The target is an eCIS core domain-containing protein from Acetobacteraceae.

Target sequence: MWRSLMLASLAWTLPARAQPAIAPGLLDYAGTALAHLIERTRGQAIADGVRPMPAGVYRALLGYFPPALLQRVRFAVGGTRRLSLPMLAFSYGDAKAITLGDVILFKNEQLAETNLKLWAHELTHVMQYQRWGIAGFAERYVRDSGGVEREAIDNAARFAAWLPRRGAGGAA

Starting minibinder: NELTEEEEKELKSLLIVIVAFWAKKNKVDDAEEAIEKFEKIIKKFRKDPKSYDETIKALQKLFKELIKKK

The predicted pose of the binder on its target:
């Protein structure tokens, strides 16, 4: 009973009209749970200390991404509490980075300092968060992670193609 | 050695997400049995903190199998 309704348990115990319909599918619960994990992990990363984008990375991305976005984004390296979203992503997934709203966690320092295509990929997720909010991102991700990731892969490829042509009048 | 309330909530949220991806991949509409298996592991840890590493290893093994399954 309570386990199927962990994040929606209050909704189950309230009058039907006073709460959203209890989601019949596991994906609704997963969207809520993922949103909670993202919010909490973002807060933990900020509390542990986040850094502005490295100057070299900023200069390389300028002209492709809006400057306001580049100036707002923060990053950290690692962040592996034993029972956490980063541990799942880095230790059991093949993730090199994860994006939590406007905070990007990189698996290691070298990725954060040198991997421009990875930055472009994760910044696309920051823009997705700006469009959809954390709850909207989480809902879309559990239902169609392939589509969410496809957009970021494609934009990172476009950035990579753009970068050698920077300053040739084709920038943007 | 004992999980904090916040760590327990985060673990349960992680388990829901992992089970949801597994169920979606395997087209299982109701994954309550899988959720019950994870909750039994968590309850075992809360009853015997000395088995914490074993509990984490068991959860990690289930995570790996569910993520690997296509």
């Amino acid at each position: 009973m309570w386990r199927s309704l962990m994040l929606a348990s209050l909704a189950w115990t309230l009058p039907a009209r006073a709460q959203p319909a209890i989601a019949p599918g596991l994906l609704d619960y997963a969207g809520t749970a993922l949103a909670h994990l993202i919010e909490r992990t973002r807060g933990q990363a900020i509390a542990d200390g986040v850094r502005p984008m490295p100057a070299g990375v900023y200069r390389a991305l300028l002209g492709y991404f809006p400057p306001a976005l580049l100036q707002r984004v923060r990053f950290a390296v690692g962040g592996t509490r034993r029972l956490s979203l980063p541990m799942l992503a880095f230790s059991y997934g093949d993730a090199k980075a994860i994006t939590l709203g406007d905070v990007i966690l990189f698996k290691n320092e070298q990725l954060a300092e040198t991997n421009l295509k990875l930055w472009a990929h994760e910044l696309t997720h920051v823009m997705q968060y700006q469009r959809w909010g954390i709850a909207g991102f989480a809902e879309r991700y559990v239902r169609d992670s392939g589509g969410v990731e496809r957009e970021a892969i494609d934009n990172a490829a476009r950035f990579a193609a753009w970068l050698p042509r920077r300053g040739a009048g084709g920038a943007a | 050695n004992e999980l904090t309330e916040e760590e327990e909530k985060e673990l349960k949220s992680l388990l829901i997400v992992i089970v949801a991806f597994w169920a979606k991949k395997n087209k299982v509409d109701d994954a309550e049995e899988a959720i019950e298996k994870f909750e039994k592991i968590i309850k075992k840890f809360r009853k015997d903190p000395k088995s914490y590493d074993e509990t984490i290893k068991a959860l990690q093994k289930l995570f790996k199998e569910l993520i690997k399954k296509k």

Every effect on binding described here is a computed prediction, as is every structure, and none comes from an experiment.

## Design 1: L14A

L14A, in the binder's first helix, ranks lower than the starting design, which serves as the template. The leucine packs against target L37, L83, S84 and L85, whereas the alanine variant has no reliable pose. A methyl group is probably too small to fill this largely hydrophobic patch.

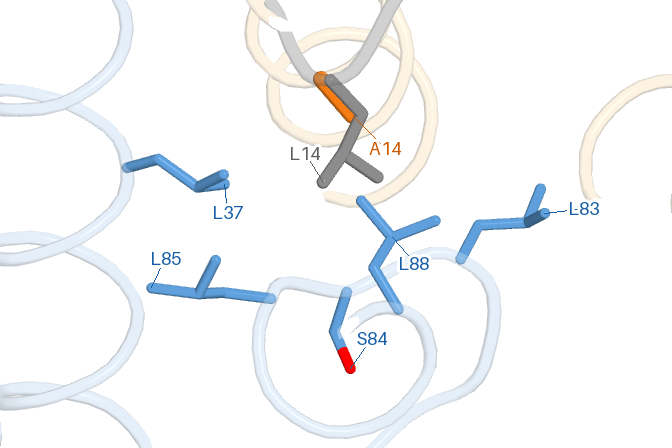
L14A near target L37, L83, S84, L85 and L88, with the old side chain gray, the new one orange and target residues blue. In every panel, a dashed line is a polar contact in that particular model; the text counts only contacts that most of the models share.

## Design 2: E7L and L11P

Together, E7L and L11P rank lower. Binder E7 has no consistent contact, while L11 rests on target L83, and the variant cannot be placed with confidence. Proline lacks the backbone NH that a helix needs, making it the likelier culprit, though neither mutation is tested alone.

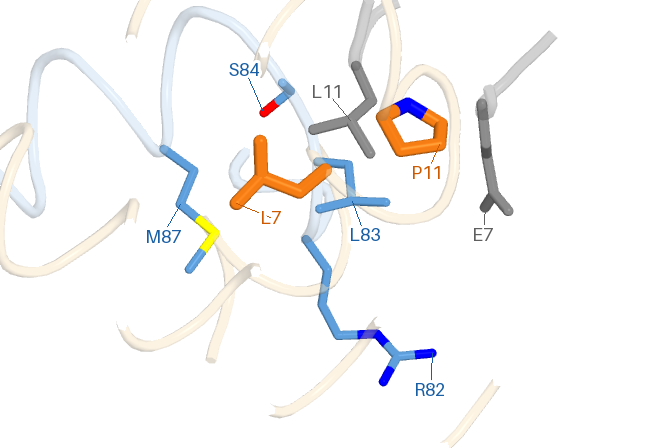
L11P and E7L overlaid on the template's pose, near target R82, L83, S84 and M87.

## Design 3: A20E

With A20E, the design ranks lower. The alanine sits against target L26, and glutamate leaves the pose uncertain. A larger, charged side chain presumably fits badly against that leucine.

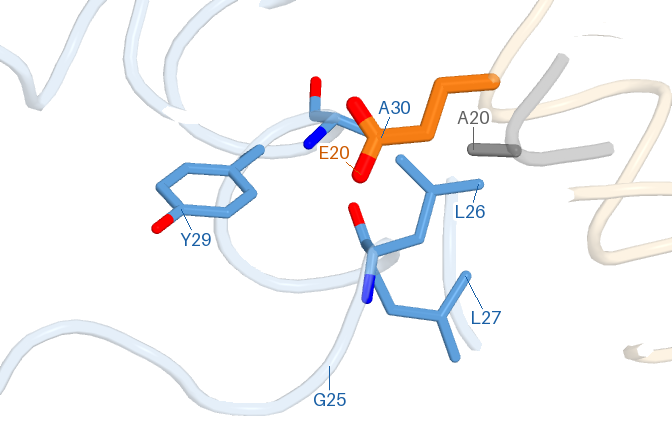
A20E overlaid on the template's pose, near target L26, L27, Y29 and A30.

## Design 4: E6R

E6R ranks below the template. Binder E6 packs against target R40 and forms a salt bridge with it, while the variant settles on no clear pose. Reversing the charge likely turns attraction into repulsion.

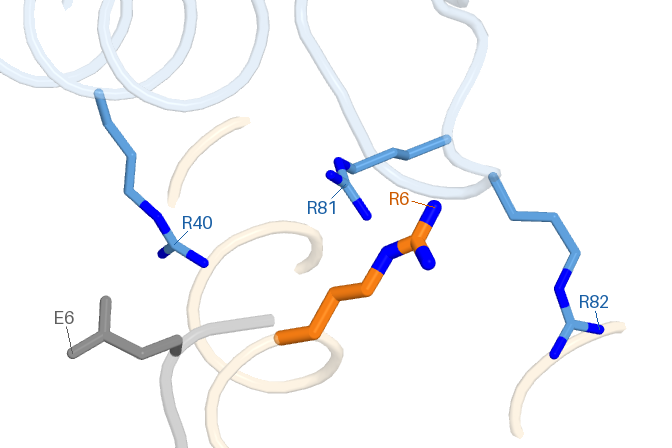
E6R overlaid on the template's pose, near target R40, R81 and R82.

## Design 5: E7S, I16S and A20L

The combination of E7S, I16S and A20L ranks lower, with no dependable pose. In the template, I16 covers target Y29, A30 and A33, and A20 meets target L26. Serine may give up hydrophobic packing and leucine may crowd its neighbors, but the effects cannot be separated.

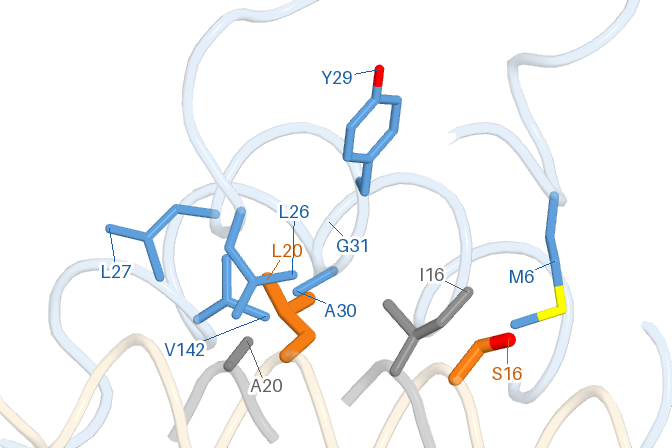
I16S and A20L overlaid on the template's pose, near target L26, Y29 and A30.

## Design 6: I56V

I56V, in the third helix, ranks about level with the template and is not kept. Both side chains pack against target L83, although the pose shifts. That contact apparently tolerates one carbon fewer.

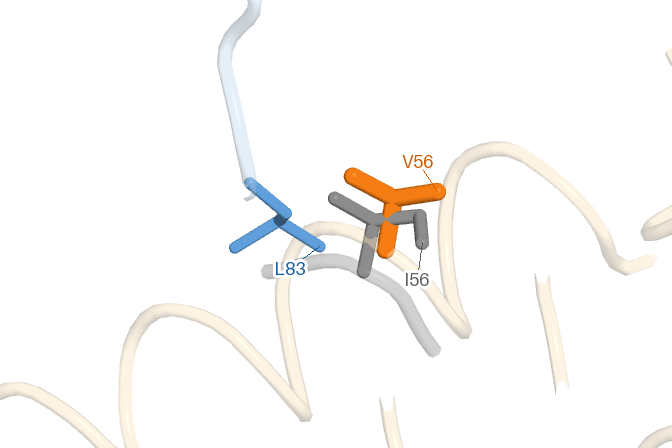
I56V beside target L83, with the old binder overlaid on the new pose.

## Design 7: E7D and I16L

Pairing E7D with I16L ranks higher, and this becomes the template. D7 grazes target R40, where E7 had no steady partner. L16 retains target Y29 and A30 and trades A33 for M6, while binder Q60 picks up target L83. Leucine suits a helix and keeps the patch hydrophobic, but either mutation could be responsible.

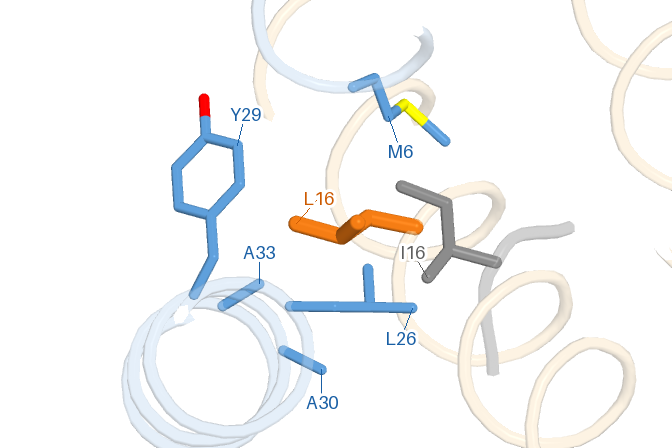
I16L among target M6, L26, Y29, A30 and A33.

## Design 8: K24L and K64Y

K24L with K64Y ranks far lower, and the pose becomes unreliable. Binder K24 packs against target I22 and L27 and hydrogen-bonds to the backbone of target V142 and R143, which a leucine side chain cannot do. K64 lies on target Y92, so replacing it may also contribute.

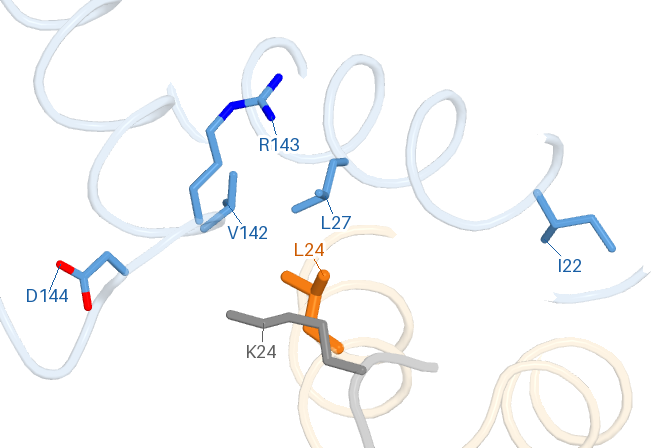
K24L near target I22, L27, V142, R143 and D144.

## Design 9: F21G, N26H and K64W

A design carrying F21G, N26H and K64W ranks much lower and has no convincing pose. Binder F21 packs against target Y141, V142 and S145, N26 only brushes target A21, and K64 meets target Y92. Glycine removes the ring and favors a helix less, a plausible cause among three simultaneous changes.

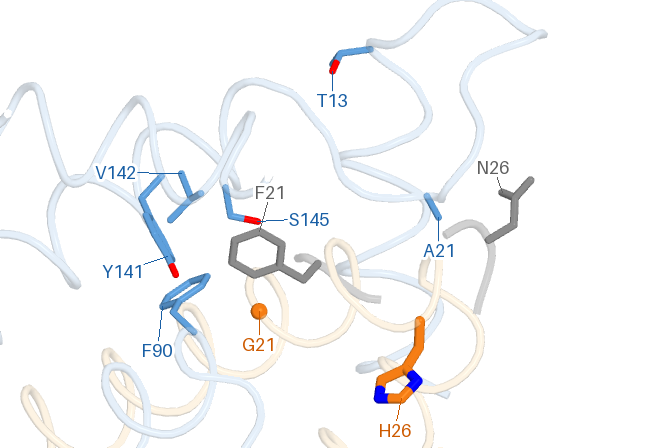
F21G and N26H, with target A21, Y141, V142 and S145.

## Design 10: L14Y and K24R

L14Y plus K24R ranks far below the template, again without a trustworthy pose. Tyrosine may be too bulky for the leucine's place among target L37, S84, L85 and L88. Arginine preserves the charge at binder position 24 but may not reproduce lysine's hydrogen bonds to the target backbone.

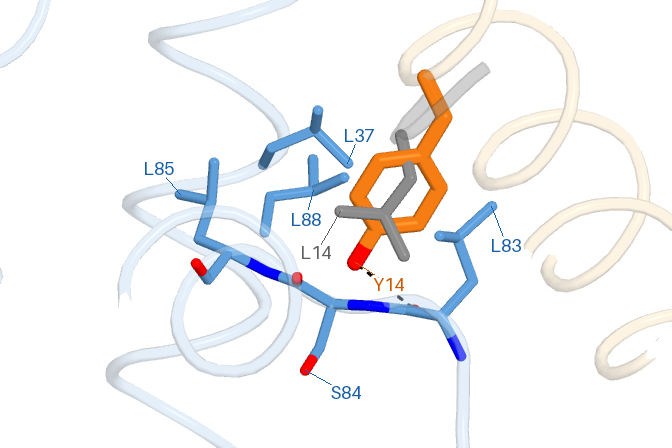
L14Y among target L37, L83, S84, L85 and L88.

## Design 11: K9E, A31Q and I35L

With K9E, A31Q and I35L, the design ranks far higher and takes over as the template. The pose shifts, and the binder's second helix changes partners. A31 lay on target L10, whereas Q31 packs against target G25 and hydrogen-bonds to the backbone of L26. I35 covered target R3, M6 and L7, whereas L35 just reaches L26. E9 lightly touches target R40, where K9 had no regular contact.

Elsewhere, binder D7, K24 and A34 gain contacts with target L83, R143 and L26, respectively. Binder L59 and Q60 leave target L83, and K64 leaves target Y92. The new hydrogen bond and the extra negative charge near an arginine could both help, but no mutation can claim the credit alone.

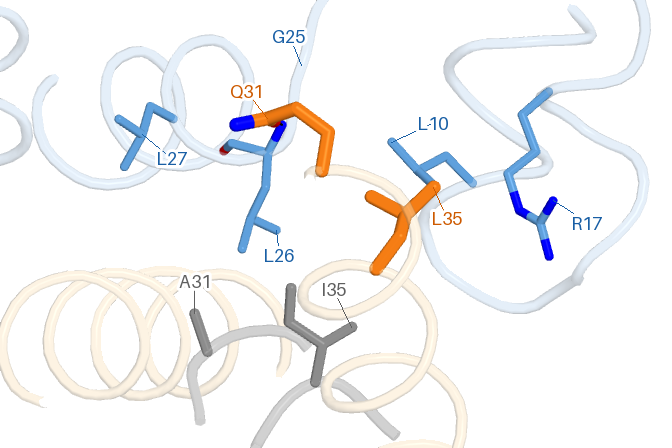
I35L and A31Q with target L10, G25, L26 and L27, the old binder overlaid on the new pose.

## Design 12: L14W, R46H and D53E

L14W, R46H and D53E together rank much lower and yield no clear pose. In the template, L14 sits among target L37, L83, S84 and L88, D53 forms a salt bridge with target R82, and R46 has no steady partner. Considered with the alanine and tyrosine variants, this suggests that position 14 needs something leucine-sized, although D53E may share the blame.

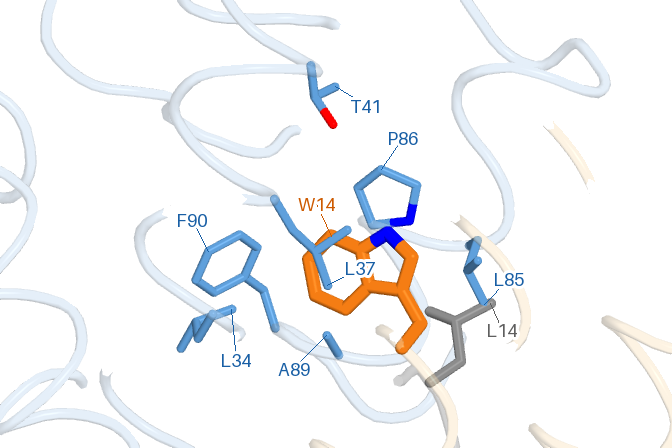
L14W near target L34, L37, L85 and F90.

## Design 13: E10R

On its own, E10R ranks far lower. The glutamate packs against target L37 and forms a salt bridge with R40, while arginine merely skims target L37, Q44, R82, L83 and S84. Binder L16 and V17 also lose target A33. As at position 6, positive charge seems unwelcome near this arginine.

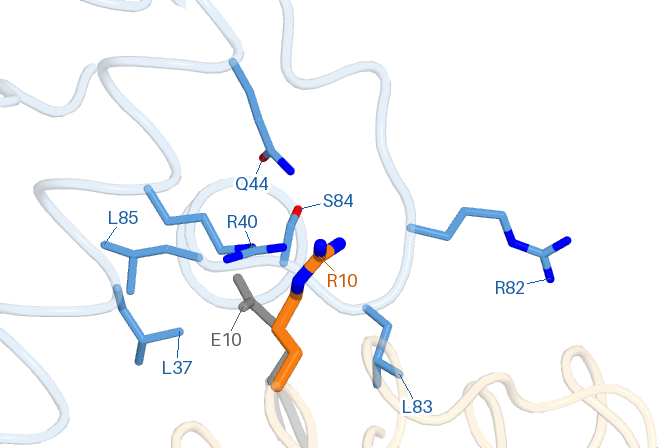
E10R with target L37, R40, Q44, R82, L83 and S84.

## Design 14: E9D

E9D leaves the ranking essentially unchanged, so the template keeps E9. The shorter aspartate loses the faint contact with target R40, which suggests that this contact matters little.

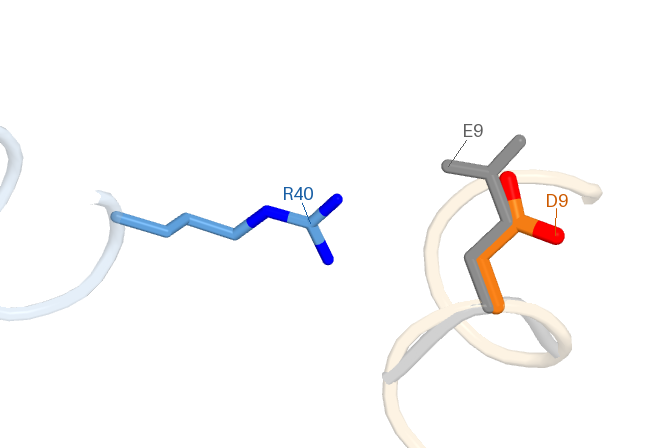
E9D near target R40.

## Design 15: Y52Q and D53E

Y52Q combined with D53E ranks far lower. Y52 packs against target R82 and L83 and hydrogen-bonds to the L83 backbone, while D53 pairs with R82. Neither replacement holds a steady contact, even though glutamate keeps the charge. The pose shifts, binder L11 and K24 lose their packing on target L83 and R143, and Q31 moves its packing from target G25 to L26. The original pair seems to anchor this target loop.

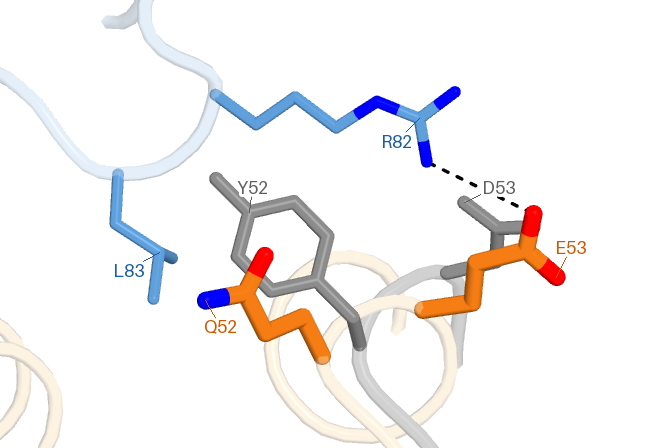
Y52Q and D53E beside target R82 and L83.

## Design 16: F21L

The single mutation F21L ranks much lower. Phenylalanine packs against target Y141 and V142, but leucine reaches only V142. Being hydrophobic is apparently not enough here, and the ring's contact with the tyrosine probably matters.

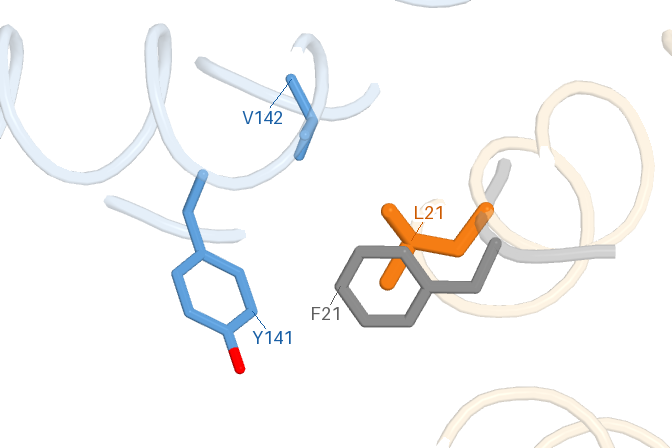
F21L beside target Y141 and V142.

## Design 17: I42Y

I42Y, in the second helix, ranks higher and becomes the template. Neither side chain contacts the target consistently, and binder V17 loses target A33, so the contacts do not explain the gain.

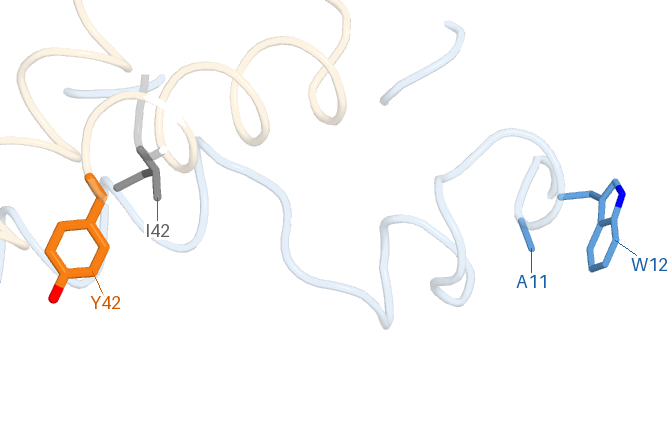
I42Y with target A11 and W12.

## Design 18: E6V, Q31L and L35V

E6V, Q31L and L35V together rank far lower. V6 gives up the salt bridge to target R40 and only grazes R81. L31 packs against target I22 and L26 but lacks glutamine's hydrogen bonds to the backbone of L26 and L27. V35 moves from target L26 and Y29 to L10.

Binder E10 and F21 gain packing on target R40 and V142, while S13 and L16 lose target A33 and V19 loses target L26. The missing polar interactions may explain the drop, but their individual shares are unknown.

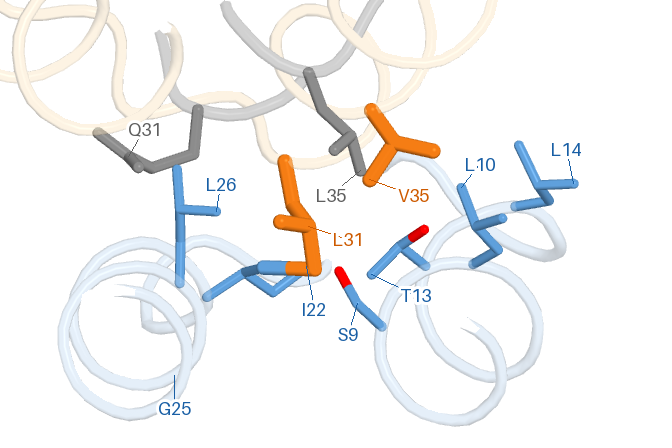
Q31L and L35V near target L10, I22, G25 and L26.

## What the target wants

The best overall is design 17, which carries E7D, K9E, I16L, A31Q, I35L and I42Y. It ranks far higher than the start and has a confidently predicted interface.

Final sequence: NELTEEDEEELKSLLLVIVAFWAKKNKVDDQEEALEKFEKIYKKFRKDPKSYDETIKALQKLFKELIKKK

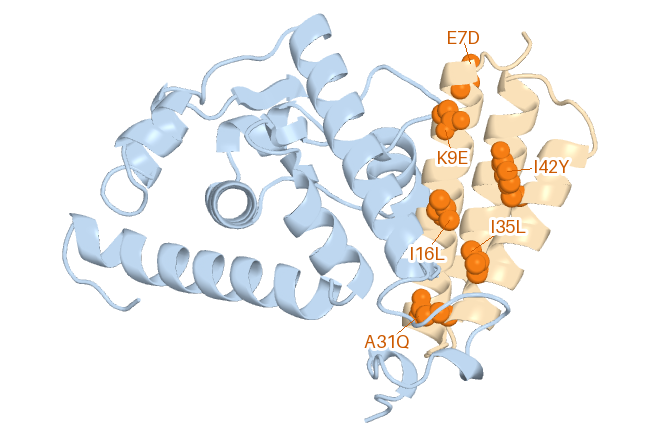
The final complex, with the target pale blue, the binder pale orange and side chains that differ from the start as orange spheres.

The predictions favor a hydrophobic face on the binder's first helix, with leucine at 14 against target L37, L83 and L88, and phenylalanine at 21 against target Y141. Leucine at 16 suits target Y29 and A33, and alanine is the best residue tried at 20. Glutamates at binder positions 6 and 10 should face target R40.

Around that face, the favored design uses K24 and Q31 to hydrogen-bond to the target backbone, L35 to cover target L26 and Y29, and Y52 and D53 to hold target R82 and L83. Support for these comes from combined mutations, so it is less certain. Tyrosine is favored at binder position 42 for unclear reasons, while position 9 accepts either acid and position 56 tolerated valine in the starting design.

The predictions argue against positive charge at binder positions 6 and 10, much smaller or larger residues at 14, charge at 20 and loss of the ring at 21. More tentatively, they disfavor proline within the first helix and replacing hydrogen-bonding side chains with purely hydrophobic ones.